# Side-chain swaps in a nanobody against a bacterial Fe-S oxidoreductase

The target was a bacterial Fe-S oxidoreductase, possibly a single domain of it. Its site consisted of helical surfaces and a neighboring loop.

Target sequence: MKGDAAMRHDLDTLFAAIDQAFNSVRQTHPEEITCKKGCADCCQAVFDVSWAEAVNLQAHFQRLAPSVQKQIAKAAQEARQAWEQFRASGLDPAVARIRCPLLDGQGLCLCYEARPINCRTYGIPTVIDGKGHVCGLSGFEPGQAYPTVNLAALQQTLYDLSVQLAGKEKGGRRWPIALVILDDRVTTEKHNAKAQRQHTEIKG

Starting nanobody: QVQLVESGGGLVQAGGSLRLSCAASGSDHPIIQMGWYRQAPGKQRELVAAINLLGSTRYADSVKGRFTLSRDNAKNTVYLQMNSLKPEDTAVYYCNVSQNIDYWGQGTQVTVSS

All structures and binding effects here were computed, not measured in a laboratory. Residues are numbered sequentially along each chain, without an antibody numbering scheme, and every swap was made in the nanobody.

## L54->Q and S98->A

Together, L54->Q and S98->A were predicted to be unfavorable to binding. In the starting design, L54 in CDR2 lay against target D10, T13 and T157, while S98 in CDR3 hydrogen-bonded to target N150. The mutant could not be placed reliably. Either the added polarity or the missing hydroxyl may have been responsible.

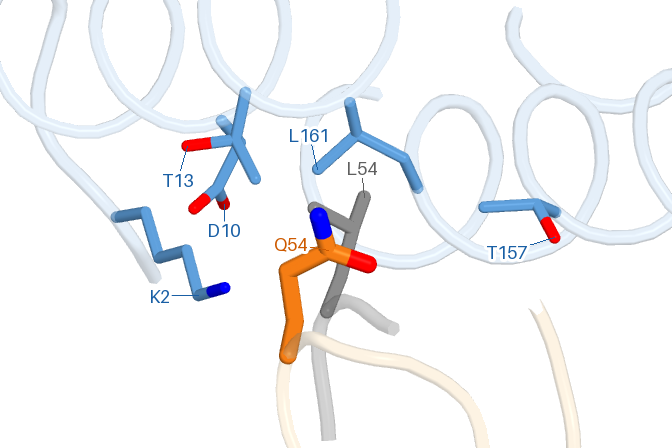
L54->Q overlaid on the earlier pose near target D10, T13 and T157, with the old side chain gray, the new one orange and target residues blue. Dashes in these pictures mark polar contacts in a single prediction; the text counts only contacts that most of the models share.

## R58->Q

The R58->Q mutant showed reduced predicted binding. R58 in CDR2 had rested on target Q156, and with glutamine the binding position became uncertain. A shorter, neutral side chain may have been a poor substitute.

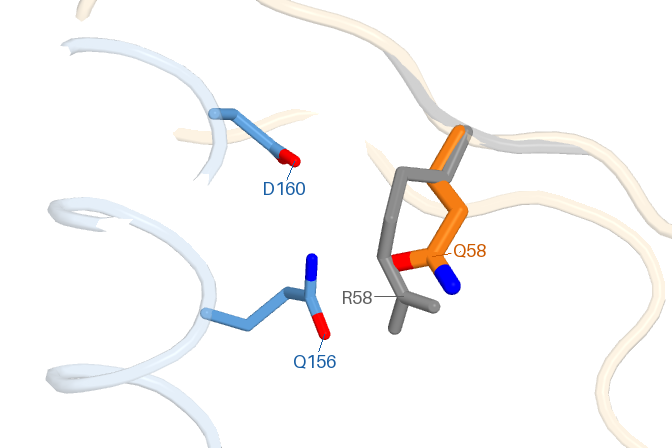
R58->Q overlaid on the earlier pose near target Q156 and D160.

## R58->S

Following R58->S, modelled binding fell. Again no dependable pose emerged, and serine was probably too short to reach target Q156.

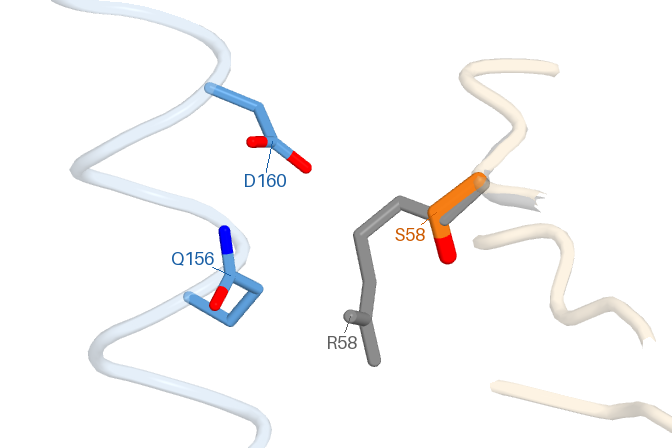
R58->S overlaid on the earlier pose beside target Q156 and D160.

## I101->G

I101->G was predicted to favor binding, and this mutant became the best design so far. I101 in CDR3 had packed against target P147 and T148. Glycine gave up that packing but kept the backbone hydrogen bond to T148. Nanobody N100 traded its backbone bond with target V149 for a hydrogen bond to target S24. Removing the branched side chain may have let CDR3 settle more comfortably.

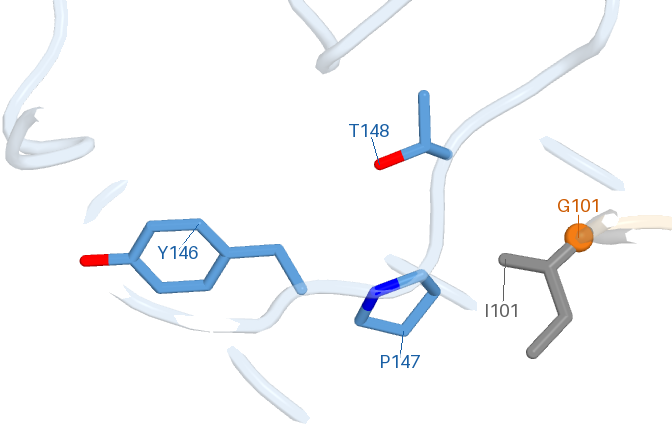
I101->G beside target Y146, P147 and T148.

## S56->Q

The S56->Q mutant showed essentially unchanged predicted binding and was not kept. S56 in CDR2 had only grazed target Q164, whereas glutamine hydrogen-bonded to it and leaned on target D160. Such polar contacts may merely have replaced interactions with water.

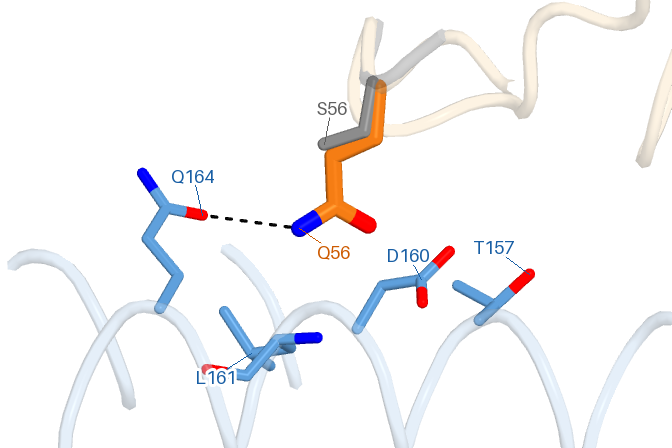
S56->Q near target D160 and Q164.

## L53->T and S98->D

Following L53->T and S98->D, computed binding dropped sharply. L53 in CDR2 had covered target T13 and L14, and S98 had bonded to target N150. The mutant had no trustworthy pose. Reduced hydrophobic cover or a new charge at the interface could each have been costly.

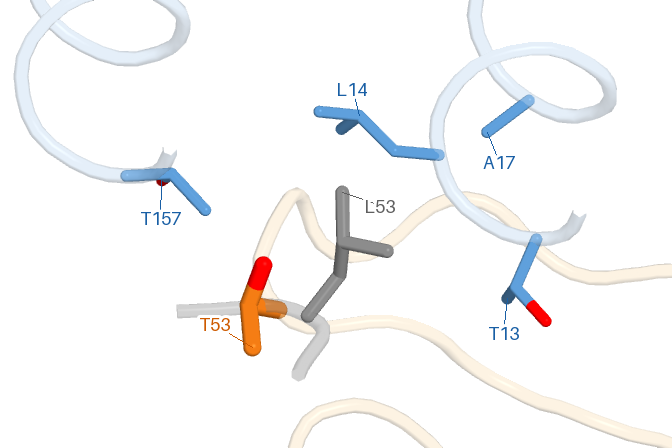
L53->T near target T13, L14 and A17.

## R58->G

R58->G was predicted to be strongly unfavorable. Glycine left no side chain to meet target Q156, and the complex could not be modelled with confidence. Extra backbone flexibility may have compounded the loss.

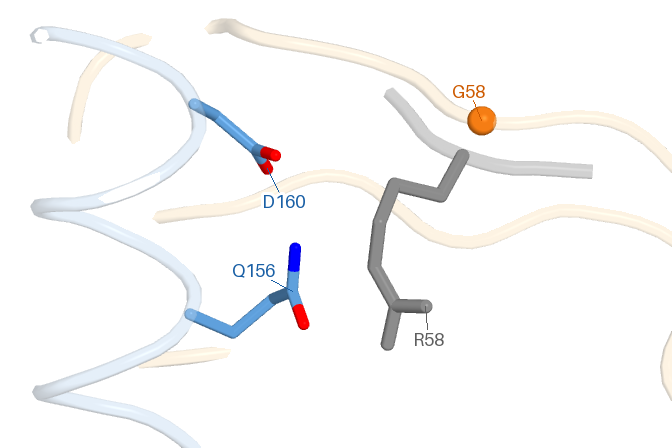
R58->G near target Q156 and D160.

## D28->E

The D28->E mutant showed about the same predicted binding and was set aside. Neither acid made a lasting contact with the target from this CDR1 position, so the extra length probably mattered little.

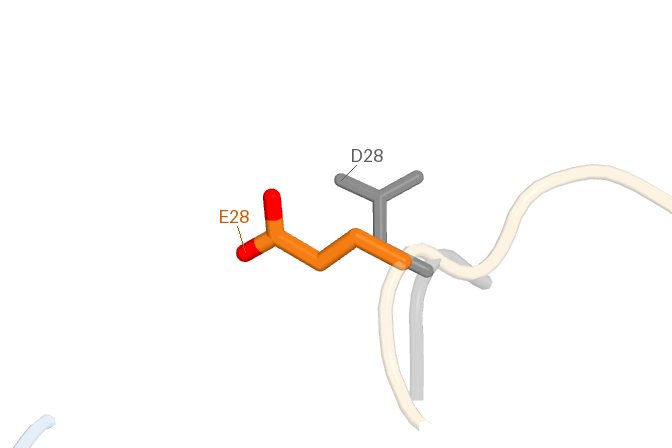
D28->E, with no target residue close enough to draw.

## D102->L

Following D102->L, modelled binding was essentially unaltered, and the swap was dropped. In CDR3, D102's hydrogen bond to target N150 gave way to leucine packing. Nanobody N52 gained a hydrogen bond to target T157, and N100 settled against target A21 and S24, but N100 and G101 lost their backbone bonds to target T148. Gains and losses apparently balanced.

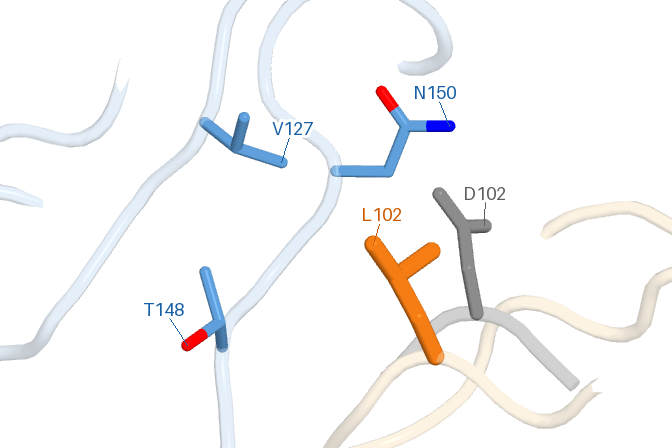
D102->L near target V127, T148 and N150.

## I32->L and S98->A

Placed in the best design so far, I32->L and S98->A were predicted to hinder binding. Leucine in CDR1 added target A153 to isoleucine's contact with L154, but alanine could not keep serine's hydrogen bond to target N150. The nanobody shifted, gaining some contacts while losing those of H29 with target S24, N52 with T157 and L53 with L14. Neither swap could be blamed individually.

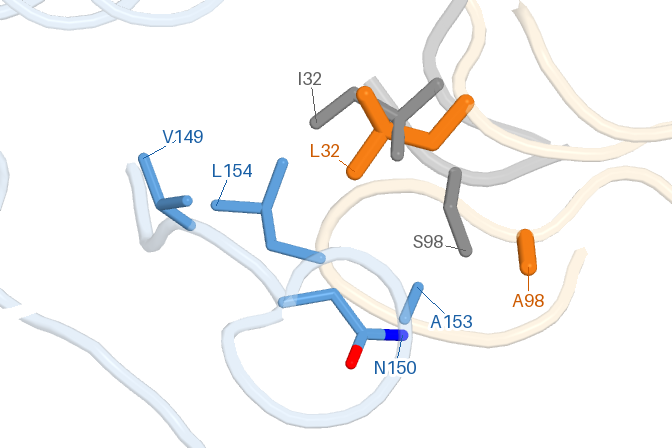
I32->L and S98->A near target N150, A153 and L154.

## R58->K

The R58->K mutant showed weaker predicted binding. Lysine kept the positive charge but only brushed target Q156 and D160. The pose moved, again breaking contacts with target S24, T157 and L14. With glutamine, serine and glycine also faring worse, arginine's length and flat guanidinium group seemed to matter in this pose.

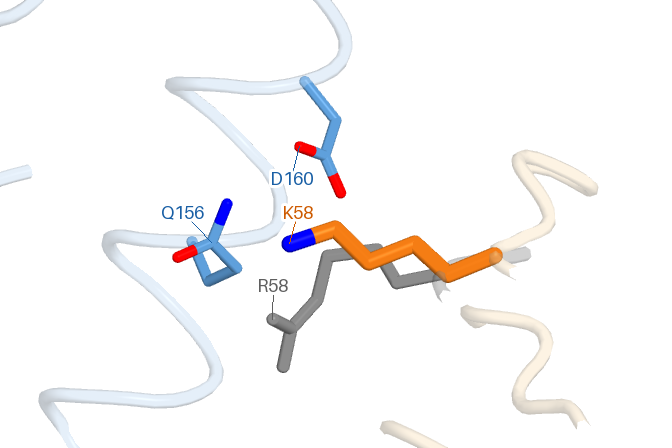
R58->K beside target Q156 and D160.

## H29->L and Q33->I

Following H29->L and Q33->I, both in CDR1, predicted binding was enhanced, giving a new best design so far. H29 had touched and hydrogen-bonded to target S24, while leucine nestled among target A21, P147, T148 and V149. I33 packed against target A153, which glutamine had scarcely reached.

The pose shifted, adding backbone hydrogen bonds from nanobody D28 to target S24 and from S98 to target N150. L53 and R58 lost their packing. Covering largely nonpolar surface plausibly outweighed those losses, though the swaps' shares were unknown.

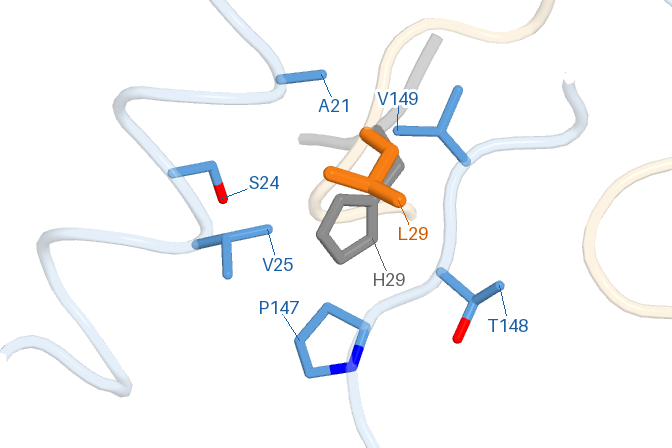
H29->L among target A21, P147, T148 and V149, with the old nanobody overlaid on the new pose.

## P30->V, L53->I and S56->R

P30->V, L53->I and S56->R were jointly predicted to favor binding, and all were carried forward. In CDR1, proline had lain on target A17, Q20 and A21, whereas valine bridged A17 and V149. I53 packed on target L14, which leucine by then only skimmed. R56 formed a salt bridge with target D10, where serine had lacked a steady partner.

As the pose moved, nanobody S27 and L29 made backbone hydrogen bonds with target T148, and framework A74 made one to target Q20. D28 lost its bond to target S24, and I32 and I33 left target L154 and A153, respectively. Hydrophobic fit, charge pairing and backbone bonding may all have contributed.

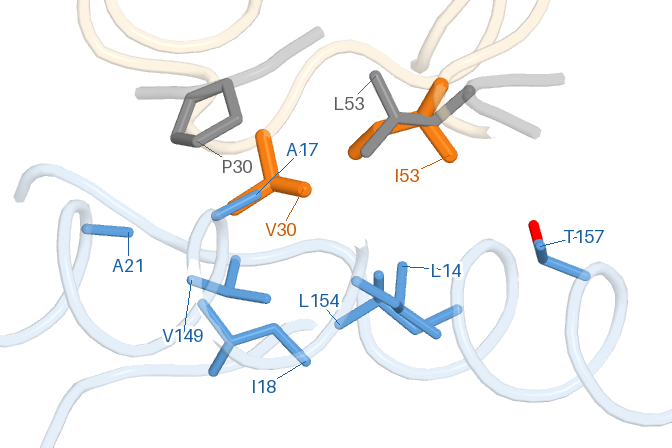
P30->V and L53->I near target L14, A17 and V149.

## L29->M

The L29->M mutant showed greatly reduced predicted binding. Methionine retained leucine's packing partners and also reached target V25, but the backbone bond to target T148 disappeared, as did nanobody N100's bond to target N150. The longer side chain may have pushed the backbone out of alignment.

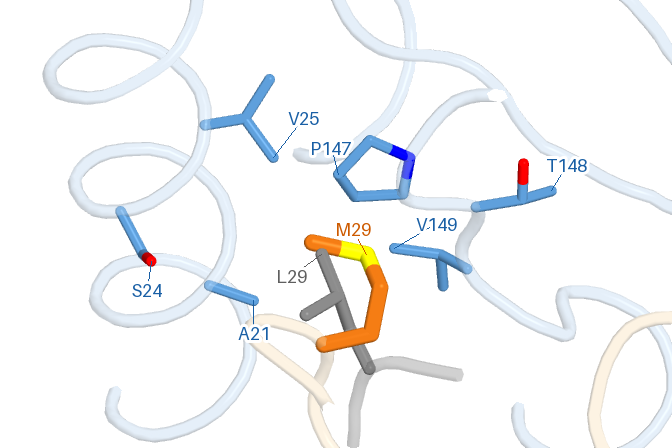
L29->M among target A21, V25, P147, T148 and V149.

## D28->Y, I32->W and Q99->S

Following D28->Y, I32->W and Q99->S, computed binding declined. D28 had grazed target T148, and tyrosine found no stable partner. W32 extended isoleucine's contact with target A153 to I18 and L154. In CDR3, S99 made a backbone hydrogen bond to target N150, which glutamine had hardly touched. However, nanobody S27 and L29 lost their bonds to target T148, and V30 left target A17. Added bulk may have displaced CDR1.

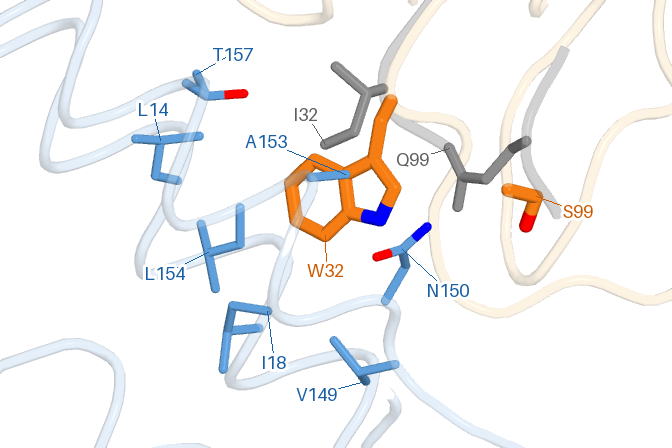
I32->W and Q99->S near target I18, N150, A153 and L154.

## I32->L and L54->I

I32->L with L54->I was predicted to be highly unfavorable. L32 added target L154 to the A153 contact, but I54 kept only D10 of leucine's target partners D10, T13 and T157. Nanobody V30 also lost target A17. Changed branching may have spoiled the fit at either position.

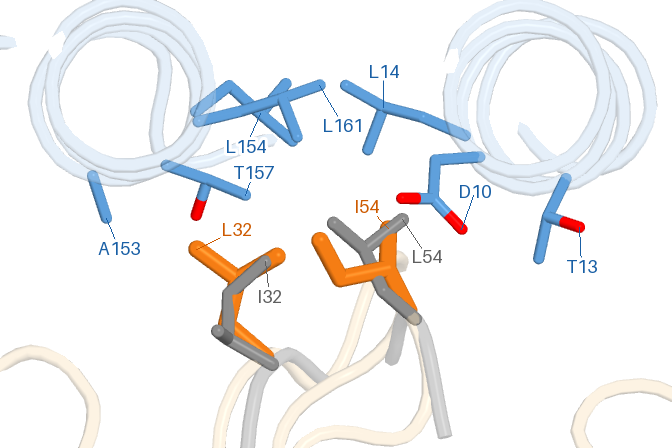
L54->I and I32->L near target D10, T13, A153, L154 and T157.

## V30->I and L54->I

The V30->I and L54->I mutant showed reduced modelled binding. I30 kept target V149 and exchanged A17 for I18, A21 and L154. I54 lost target T13, and nanobody A74 lost its bond to target Q20. The shorter reach of isoleucine at 54 could have contributed, although that swap was never tested alone.

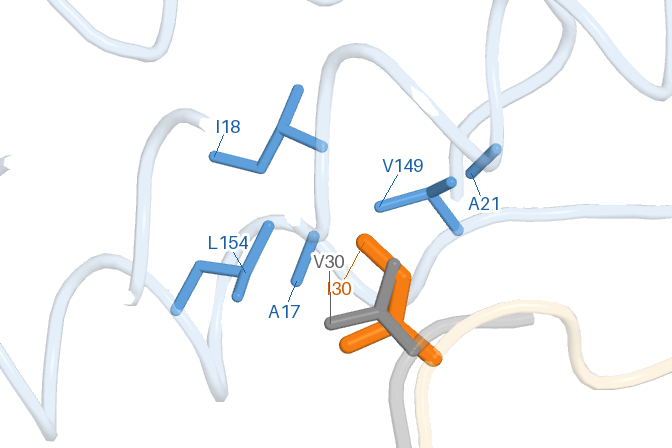
V30->I among target A17, I18, A21, V149 and L154.

## The resulting design and the target's preferences

The best design overall carried H29->L, P30->V, Q33->I, L53->I, S56->R and I101->G. It had a confidently modelled interface and was predicted to bind far better than the start.

Final nanobody: QVQLVESGGGLVQAGGSLRLSCAASGSDLVIIIMGWYRQAPGKQRELVAAINILGRTRYADSVKGRFTLSRDNAKNTVYLQMNSLKPEDTAVYYCNVSQNGDYWGQGTQVTVSS

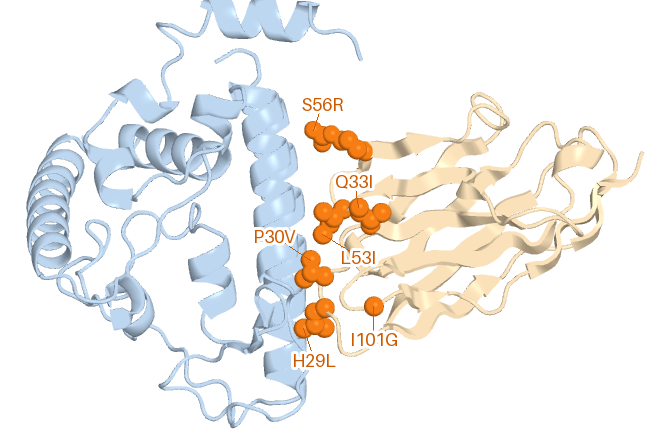
The final complex, with the target pale blue, the nanobody pale orange and side chains that differ from the start as orange spheres.

The predictions favored moderately sized aliphatic side chains in CDR1: L29 between target A21 and the P147 to V149 loop, V30 on target A17 and V149, and I32 on target A153. In CDR2, they favored I53 on target L14, L54 across target D10, T13 and T157, and a positive R56 paired with D10. Hydrogen bonds completed the interface, from the S27 and L29 backbone to target T148, from A74 to target Q20, and from N100 to target N150. Glycine was preferred over isoleucine at nanobody position 101.

The predictions argued against methionine at 29 and, at least in the earlier pose, against replacing R58. Mutants altering I32, L54 or S98 also fared worse, though always with accompanying swaps. Extra packing tended not to pay when it came at the expense of backbone hydrogen bonds to target T148.